# Designing an antibody Fv against a DUF6504 protein

The target is a DUF6504 domain-containing protein from a Bacillota bacterium.

Target sequence: MTHRVNAPIRVICRGKQPVAFSWGGRLYTIVQVIDSWKEMGEWWEKAPEITVYQVMTDDQGLYELHYQAVGRWILYKIYD

Starting Fv, with VH and VL each numbered sequentially: VH: QVQLQESGGDLVKPGGSLRLSCAASGFNANKLWGNWVRQAPGKGLEWLSSISPDSSTINYADSVKGRFTISRDNAKNSLYLQMNSLRAEDTAVYYCARAVQMTEDNKVLVYWGQGTLVTVSS VL: QSALTQPPSASGSPGQSVTISCTGTSSLIGDNDYVSWYQQHPGKAPKLMIYEVSGLYSGVPDRFSGSKSGNTASLTVSGLQAEDEADYFCSSNTDSGKIVFGGGTKLTVL

In silico complex, binder last:
């Protein structure tokens, strides 16, 4: 089961690798990037390419984060 | 399960040396800062040293500078503290900790080990 | 003596609120958001509770909150419970890359 959030978040990176994010006033530490890939935006809307990260946090939560541009990250969904 | 495990604490005489190790398991700690923090019996926390993920930045507390050396081995997911010229006041529980660098000047200690006891006594 | 000053003790009854102060300098507290709070039960390692003055670490109950005014940061524990009995340490970062802890406050639940 997944829960779609689609909310802007702050992501802390070391280089290109996310290591933590904050959401809802809480800090989550990323222990593993399970998978990552790029998705193309719609050409007729000039939507940018995004990079998707599936991450696991230290409390074993599973999240999908979207990197859209410098300083623009989205928590897209939570995997229950 | 995310875990930091210290080892190497022992009883040692003044002037002696000791090497502490800290192994991270259940996660890759290579992108986090390494830290050592100690706590003398019945006392507060004292930060001792930090090392950046690539070992390019190393900081020491004045109390240990010149006597203690922090290092890391990212291939082994491990952090070390070499302690030389030990004194009675170095008696403490030694914690390793990993920090997220939230901003250039702000490091937050997000993971802690359970500590290893170092006793310096004649 | 630490550059961050905390009272040595604080107490409250179950269900009440307690506030623990942490006073330092403008470079440690007033001019930045570097304050964190750590909880330590007897015989256990410290645990991160609060980051950047007021943010919660994942898994920390909402009854913990942080704030600052001038050069004093505060940790407030509301709805006090027996398991909140512990030592609490504030921390900050210096401009030279060092971490500073307060002296600690022993919180007793009466």
């Amino acid at each position: 089961m997944t829960h779609r959030v689609n909310a802007p978040i702050r992501v802390i990176c070391r280089g290109k690798q996310p290591v933590a994010f904050s959401w809802g006033g809480r800090l989550y530490t990323i222990v593993q990037v399970i998978d990552s890939w790029k998705e193309m935006g719609e050409w007729w809307e000039k939507a940018p390419e995004i990079t998707v990260y599936q991450v696991m946090t230290d409390d074993q939560g599973l999240y999908e984060l979207h990197y859209q541009a410098v300083g623009r990250w989205i928590l897209y969904k939570i995997y229950d | 399960q995310v875990q930091l495990q210290e080892s190497g604490g022992d009883l040692v005489k003044p002037g002696g040396s000791l090497r502490l190790s800290c192994a991270a398991s259940g996660f890759n700690a290579n992108k986090l800062w390494g830290n050592w923090v100690r706590q003398a019996p019945g006392k507060g926390l004292e930060w001792l040293s930090s090392i950046s993920p690539d070992s390019s930045t190393i900081n020491y507390a004045d109390s240990v500078k010149g006597r203690f050396t922090i290092s890391r081995d990212n291939a082994k997911n491990s952090l070390y503290l070499q302690m030389n010229s030990l004194r009675a006041e170095d008696t403490a529980v030694y914690y390793c900790a990993r920090a997220v660098q939230m901003t250039e000047d702000n490091k937050v200690l997000v993971y802690w080990g359970q500590g290893t006891l170092v006793t310096v006594s004649s | 003596q630490s550059a961050l000053t905390q009272p040595p003790s604080a107490s409250g009854s179950p269900g009440q609120s307690v506030t623990i102060s942490c006073t330092g300098t403008s470079s440690l507290i007033g001019d930045n958001d570097y304050v964190s709070w750590y909880q330590q039960h007897p015989g256990k390692a410290p645990k991160l509770m609060i980051y950047e003055v007021s943010g919660l670490y994942s898994g920390v109950p909402d009854r913990f909150s942080g704030s600052k005014s001038g050069n004093t940061a505060s940790l407030t524990v509301s709805g006090l419970q027996a398991e909140d009995e512990a030592d609490y340490f504030c921390s900050s970062n210096t401009d030279s890359g060092k971490i500073v802890f307060g002296g600690g406050t022993k919180l007793t639940v009466l």

Every structure and outcome here reflects a computed view of the interface, not a laboratory measurement.

## 1. VH M102W and VL L56F

Would this mutant be a stronger or a weaker candidate for binding the target?

Result: Far weaker, by prediction. In the parent sequence, VH M102 rests against target I12 and L27 and hydrogen-bonds through its backbone to R10. VL L56 pairs its backbone with target G25 and L27. The mutant has no reliable docking position, perhaps because one or both rings crowd these sites. Neither replacement is kept.

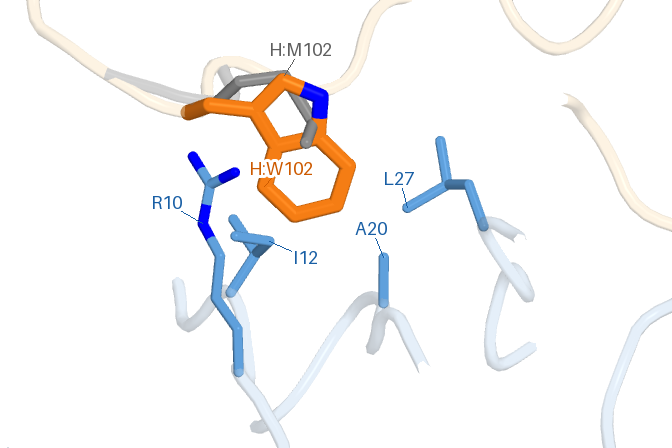
VH M102W overlaid on the parent pose, with the old side chain gray, the new one orange, and target R10, I12, A20 and L27 blue. Dashes in these pictures mark polar contacts in a single prediction; the description keeps to bonds found in a majority of the models.

## 2. VH S52G

Does this mutant bind less or more avidly than the parent sequence?

Result: About equally avidly, as modelled. VH S52, in CDR-H2, only grazes target R14, and glycine makes no lasting contact. VH V2 also loses its packing against target D58. Neither contact appears to matter much, and the parent sequence stays.

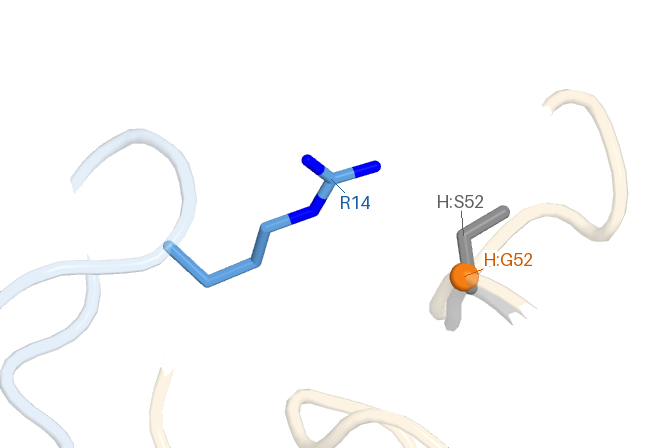
VH S52G beside target R14.

## 3. VH W33Q and VH T103D

What is the consequence of these replacements for binding?

Result: Reduced binding is predicted. VH W33 brushes target R14 and VH T103 brushes target R10, while neither new residue holds a contact. The aspartate therefore finds no salt bridge despite the nearby arginine. Elsewhere, VH L32 gains packing against target V19 and VH V2 leaves target D58. These small shifts do not clearly explain the decline, and the pair is dropped.

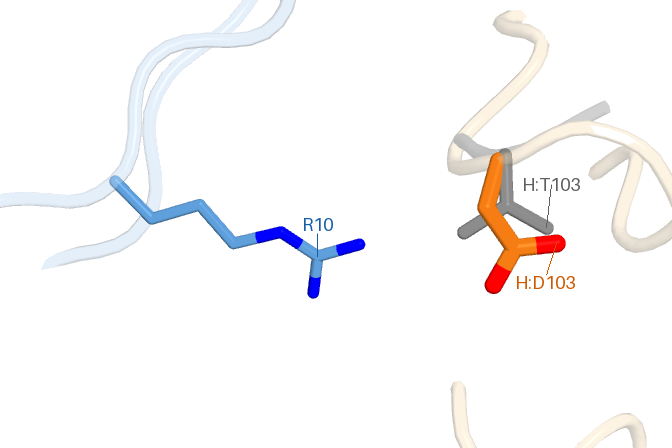
VH T103D beside target R10.

## 4. VH S52L and VH Q101R

Do these replacements push affinity up or down?

Result: Sharply down, in the prediction. VH Q101, in CDR-H3, hydrogen-bonds to target R14, which VH S52 only skims. The mutant cannot be placed on the target with confidence. An arginine facing another arginine plausibly causes repulsion, although the larger leucine may contribute. The parent sequence stands.

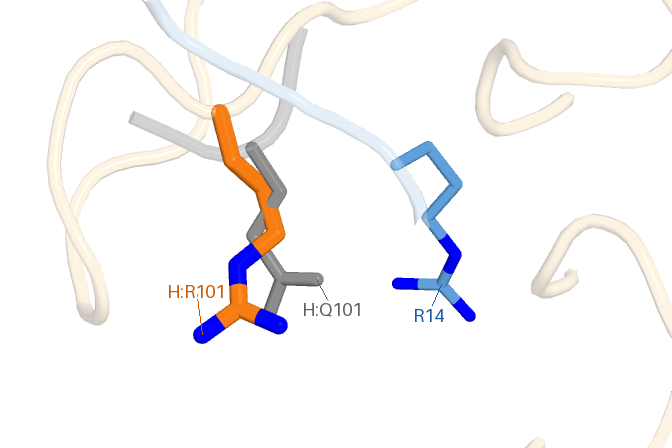
VH Q101R overlaid on the parent pose near target R14.

## 5. VL Y51F and VL L56R

Would this pair make a stronger or a weaker binder?

Result: A much weaker one is expected. Framework residue VL Y51 lies against target R26 and L27, and VL L56 also leans on R26. No dependable complex emerges for the mutant. Placing a positive charge beside target R26 seems more disruptive than removing a hydroxyl, but this mutant does not separate the two. It is set aside.

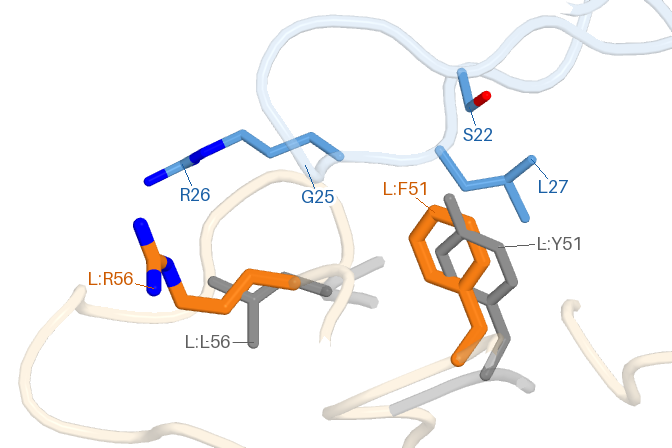
VL Y51F and L56R with target S22, G25, R26 and L27.

## 6. VH V100E and VL Y51F

Is the target bound less or more avidly with these replacements?

Result: Far less avidly, by prediction. VH V100 sits against target I12 and A20, and VL Y51 against target R26 and L27. The mutant's binding position is uncertain. A likely reason is the cost of burying glutamate on a nonpolar patch, though that replacement is not tested alone. The parent sequence is unchanged.

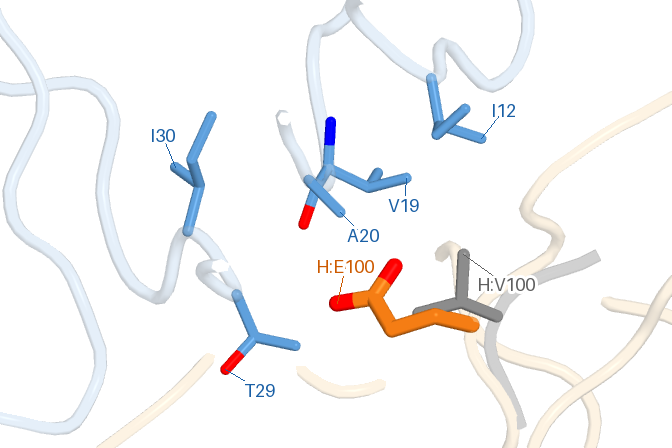
VH V100E overlaid on the parent pose among target I12, V19, A20, T29 and I30.

## 7. VH L109M and VL Y51F

How do these replacements affect binding?

Result: Enhanced binding is predicted. VL F51 packs against target R26 and L27 as tyrosine does, so that contact needs no hydroxyl. VH position 109, in CDR-H3, has no stable target contact with either side chain. Nearby, VH Y111 gains a hydrogen bond to target D58, while VH V2 loses its packing there. The benefit may be indirect, and this mutant alone cannot assign it to either replacement. Both enter the parent sequence.

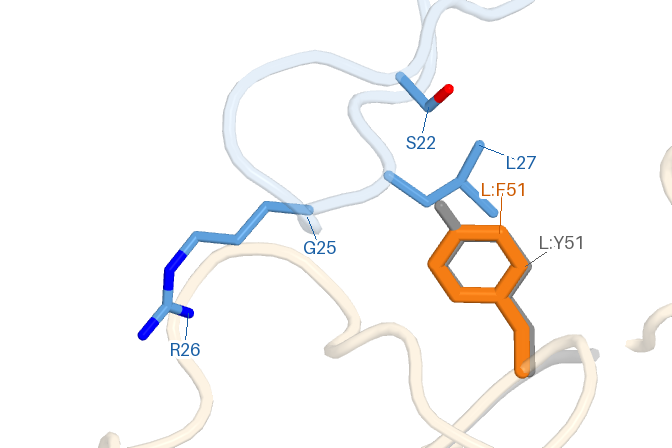
VL Y51F with target S22, G25, R26 and L27.

## 8. VH F27Y and VL S58K

Does affinity rise or fall with this pair?

Result: Computed affinity falls. VH Y27 keeps the phenylalanine's contact with target V31. VL K58 retains backbone pairing with target L27 and packing against Y28, and adds packing and a salt bridge with D59. However, it lacks serine's additional hydrogen bond to the target L27 backbone. An exposed salt bridge may not repay that loss, or the new tyrosine hydroxyl may be unfavorable. Neither replacement is retained.

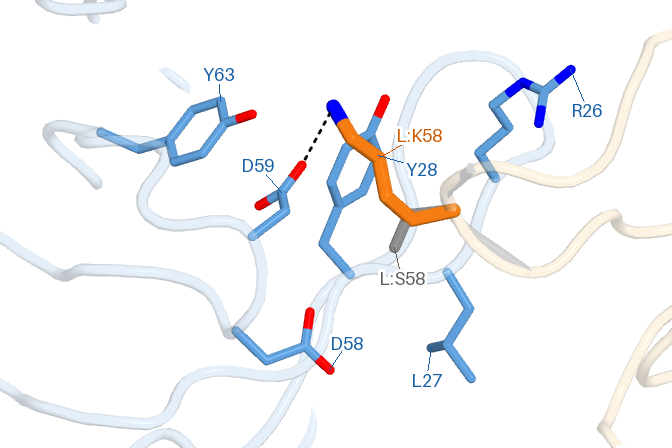
VL S58K with target L27, Y28, D59 and their neighbors.

## 9. VL L56Y and VL Y57F

Is this mutant a stronger or a weaker candidate than the parent sequence?

Result: Much weaker, as modelled. These CDR-L2 residues run along a target strand. VL L56 pairs with the backbone of target G25 and L27, while VL Y57 hydrogen-bonds to target T29 and D58. The mutant finds no convincing fit. Loss of the hydroxyl at VL 57, extra bulk at VL 56, or both could be responsible. The pair is discarded.

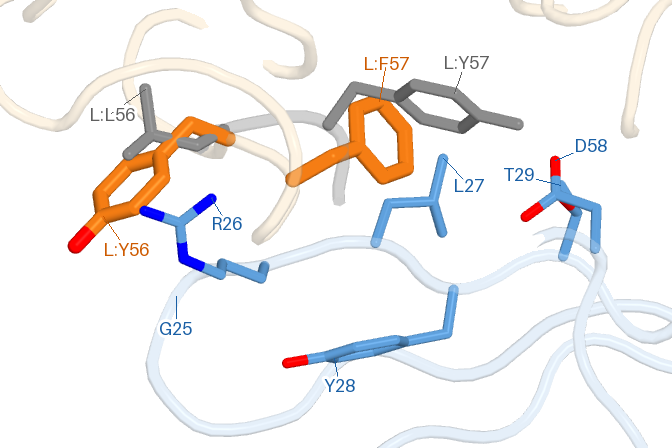
VL L56Y and Y57F overlaid on the parent pose along target G25 to T29 and D58.

## 10. VL E52K and VL S58G

Does this mutant hold the target less or more avidly?

Result: Much less avidly, the prediction suggests. In the parent sequence, VL E52 forms a salt bridge with target R10, and VL S58 hydrogen-bonds to the backbone of target L27. The mutant has no trustworthy bound arrangement. Lysine reverses the charge facing the arginine, and glycine removes a hydroxyl and loosens the backbone, so either could do harm. Neither is kept.

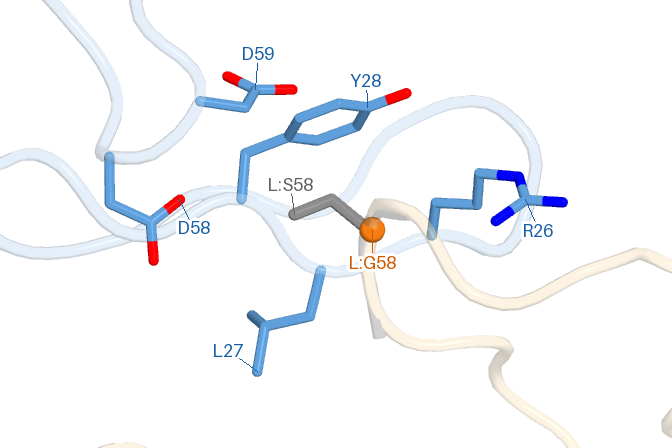
VL S58G overlaid on the parent pose near target R26, L27, Y28, D58 and D59.

## 11. VH D54M and VL L56N

What happens to binding with these replacements?

Result: Predicted binding is reduced. VH D54 lightly touches target R14, whereas methionine has no persistent contact. VL N56 preserves the backbone pairing and the packing against target R26. Elsewhere, VH Y111 loses its hydrogen bond to target D58, and VL S58 loses its additional bond to the target L27 backbone. Those indirect losses may explain the decline. The parent sequence stays.

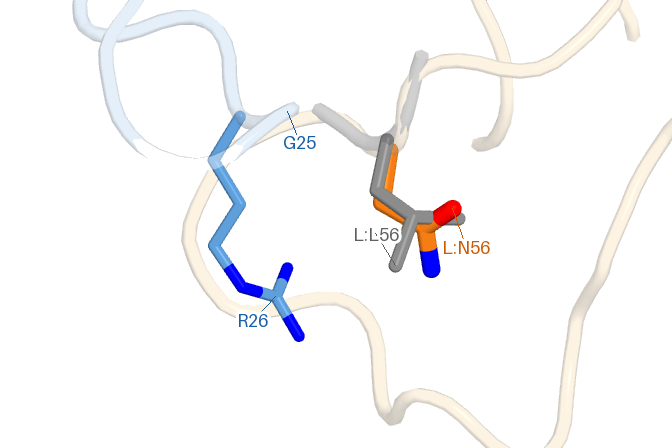
VL L56N beside target G25 and R26.

## 12. VL Y57P

Does proline here push affinity up or down?

Result: Far down, by prediction. VL Y57 packs against target L27 and T29, hydrogen-bonds to T29 and D58, and makes a backbone hydrogen bond to R26. With proline, no reliable complex is found. Proline lacks both the phenol ring and a backbone NH, and it probably distorts this strand-pairing segment too. The replacement is dropped.

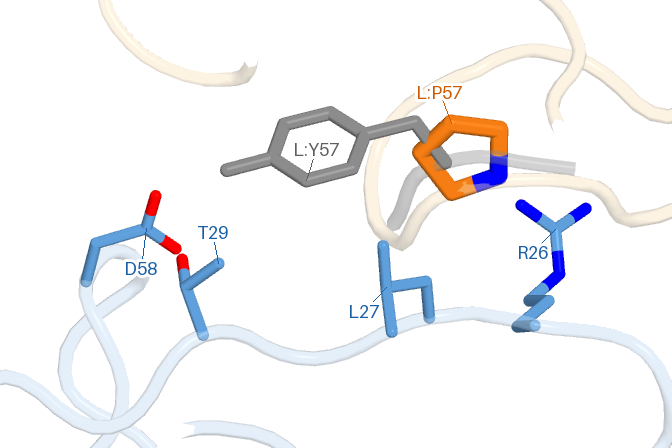
VL Y57P overlaid on the parent pose with target R26, L27, T29 and D58.

## 13. VL Y57W

Would tryptophan here give a stronger or a weaker candidate?

Result: A far weaker one is predicted. Tyrosine reaches target T29 and D58 while lying against L27, but the tryptophan mutant has no well-defined placement. Tryptophan is larger and lacks the hydroxyl, so the site appears to need tyrosine's shape or hydrogen bonding beyond simply an aromatic ring. VL Y57 stays.

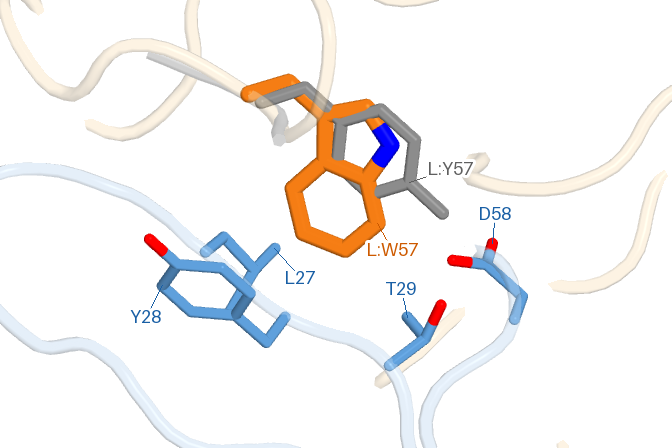
VL Y57W overlaid on the parent pose with target L27, Y28, T29 and D58.

## 14. VH P53D

Does this mutant bind less or more avidly than the parent sequence?

Result: More avidly, as computed. VH P53, in CDR-H2, simply packs against target R14, whereas aspartate forms a salt bridge with it. The charge pairing probably explains the gain, which comes despite VH K31 losing contact with target Q17. VH P53D joins the parent sequence.

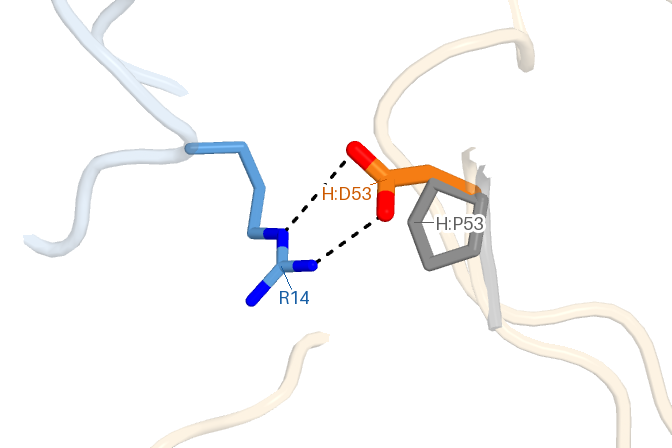
VH P53D beside target R14.

## 15. VH A29L and VH Q101E

What is the binding consequence of this pair?

Result: Modelled binding is enhanced. VH E101 turns glutamine's hydrogen bond with target R14 into a salt bridge, alongside that of VH D53. VH position 29 has no regular target contact before or after. VH F27 gains packing against target M56. At target T29, VH Y111 trades a hydrogen bond for packing, while VH V110 and VL Y57 lose their packing. The salt bridge is an appealing explanation, but leucine could also help by reshaping CDR-H1. Both replacements are carried forward.

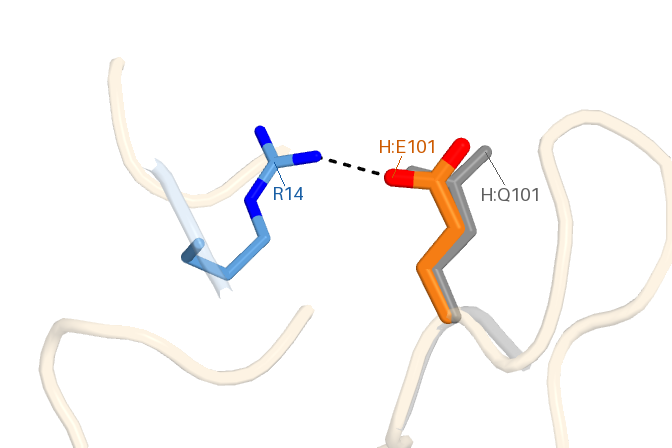
VH Q101E beside target R14.

## 16. VL F51Y

Does restoring this tyrosine move affinity up or down?

Result: Neither, it seems, as predicted affinity is about the same. Both rings lie against target R26 and L27. This hints that VH L109M mattered more in mutant 7, although the surrounding sequence has since changed. The parent sequence keeps VL F51.

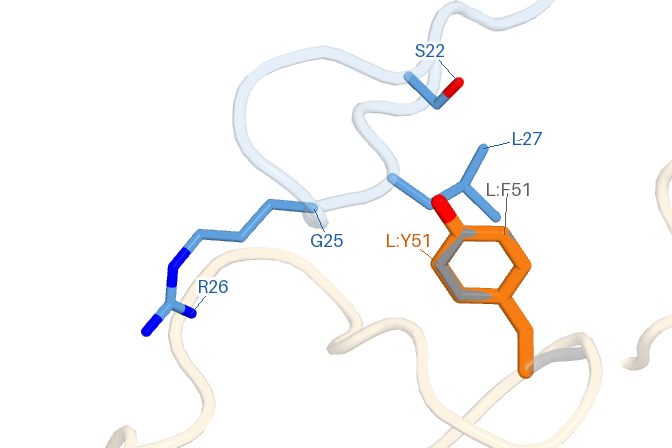
VL F51Y with target S22, G25, R26 and L27.

## 17. VH K31T and VH W33Y

Would these CDR-H1 replacements make a stronger or a weaker candidate?

Result: Neither, since the prediction is roughly equivalent. VH T31 contacts target R14, Q17 and V19, as lysine does in the current parent sequence. VH Y33, like tryptophan, only grazes target R14. The preserved contacts suggest some tolerance here, and the parent sequence is retained.

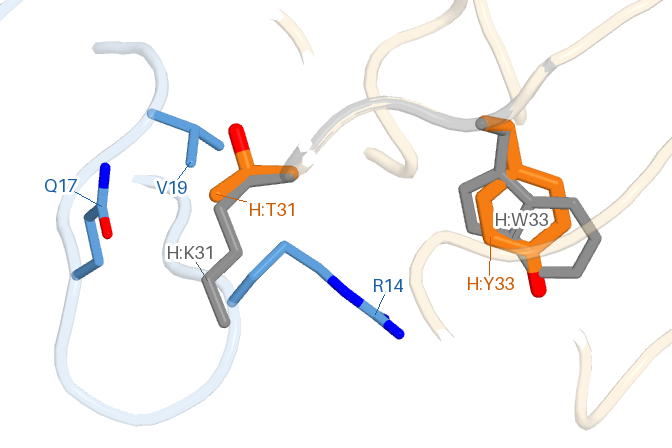
VH K31T and W33Y with target R14, Q17 and V19.

## 18. VH E101W and VH M102D

How does binding respond to these CDR-H3 replacements?

Result: Greatly reduced binding is predicted. VH W101 gives up the salt bridge and merely brushes target I12, C13 and R14. VH D102 forms a salt bridge with target R10 and still touches I12, but loses the backbone hydrogen bond to R10 and the packing against L27. VL F51 gains contact with target S22, while VH K31 leaves target V19. The new contacts apparently cannot offset the losses, and the pair is rejected.

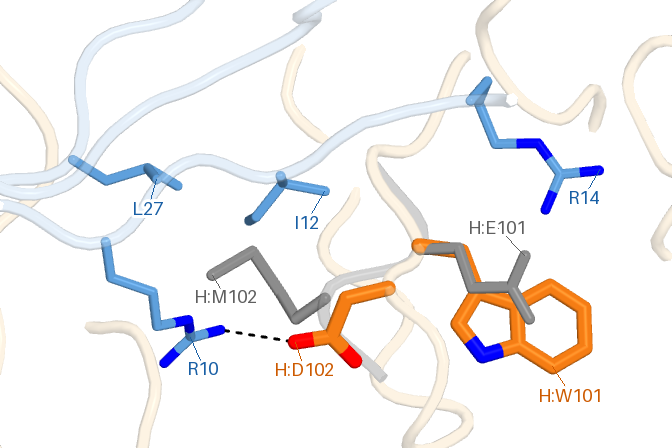
VH E101W and M102D with target R10, I12, R14 and L27.

## The final design

The best design is mutant 15, which carries VH A29L, P53D, Q101E and L109M with VL Y51F. It is predicted to bind far better than the starting Fv, and its interface is modelled with confidence.

Final sequence: VH: QVQLQESGGDLVKPGGSLRLSCAASGFNLNKLWGNWVRQAPGKGLEWLSSISDDSSTINYADSVKGRFTISRDNAKNSLYLQMNSLRAEDTAVYYCARAVEMTEDNKVMVYWGQGTLVTVSS VL: QSALTQPPSASGSPGQSVTISCTGTSSLIGDNDYVSWYQQHPGKAPKLMIFEVSGLYSGVPDRFSGSKSGNTASLTVSGLQAEDEADYFCSSNTDSGKIVFGGGTKLTVL

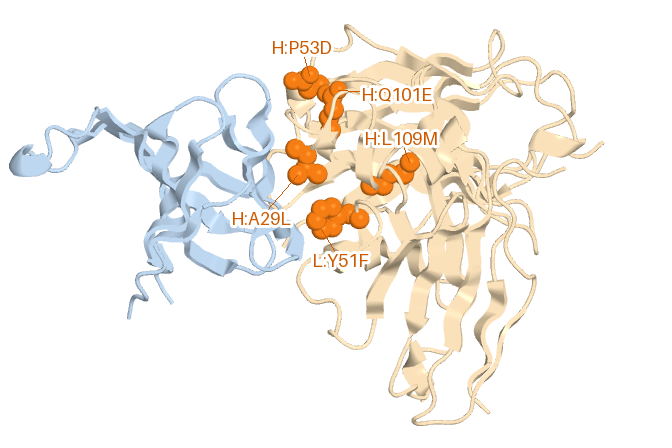
The whole final complex, with the target pale blue, the binder pale orange and side chains that differ from the start as orange spheres.

## What this target wants from a binder

The predictions favor a CDR-L2 that pairs with the backbone of target G25 and L27 through VL L56 and S58. Between them, they favor tyrosine at VL 57, hydrogen-bonding to target T29 and D58. Nearby, VL 51 accepts either phenylalanine or tyrosine.

They also favor well-placed acidic side chains opposite the target's arginines: VH D53 and E101 at R14, VL E52 at R10, and VL D62 at R26. Nonpolar VH V100 and M102 cover target I12, A20 and L27. Aromatic VH F27 lies against target V31, Q32 and M56, and VH Y111 against target T29 and D58.

The clearest replacements to avoid are proline and tryptophan at VL 57. Paired replacements argue, less directly, against positive charges facing the arginines, acids at VH 100 or 102, and bulkier side chains at VH 101, VH 102 or VL 56. A new salt bridge is most promising in these predictions when the existing backbone hydrogen bonds and the central nonpolar packing survive alongside it.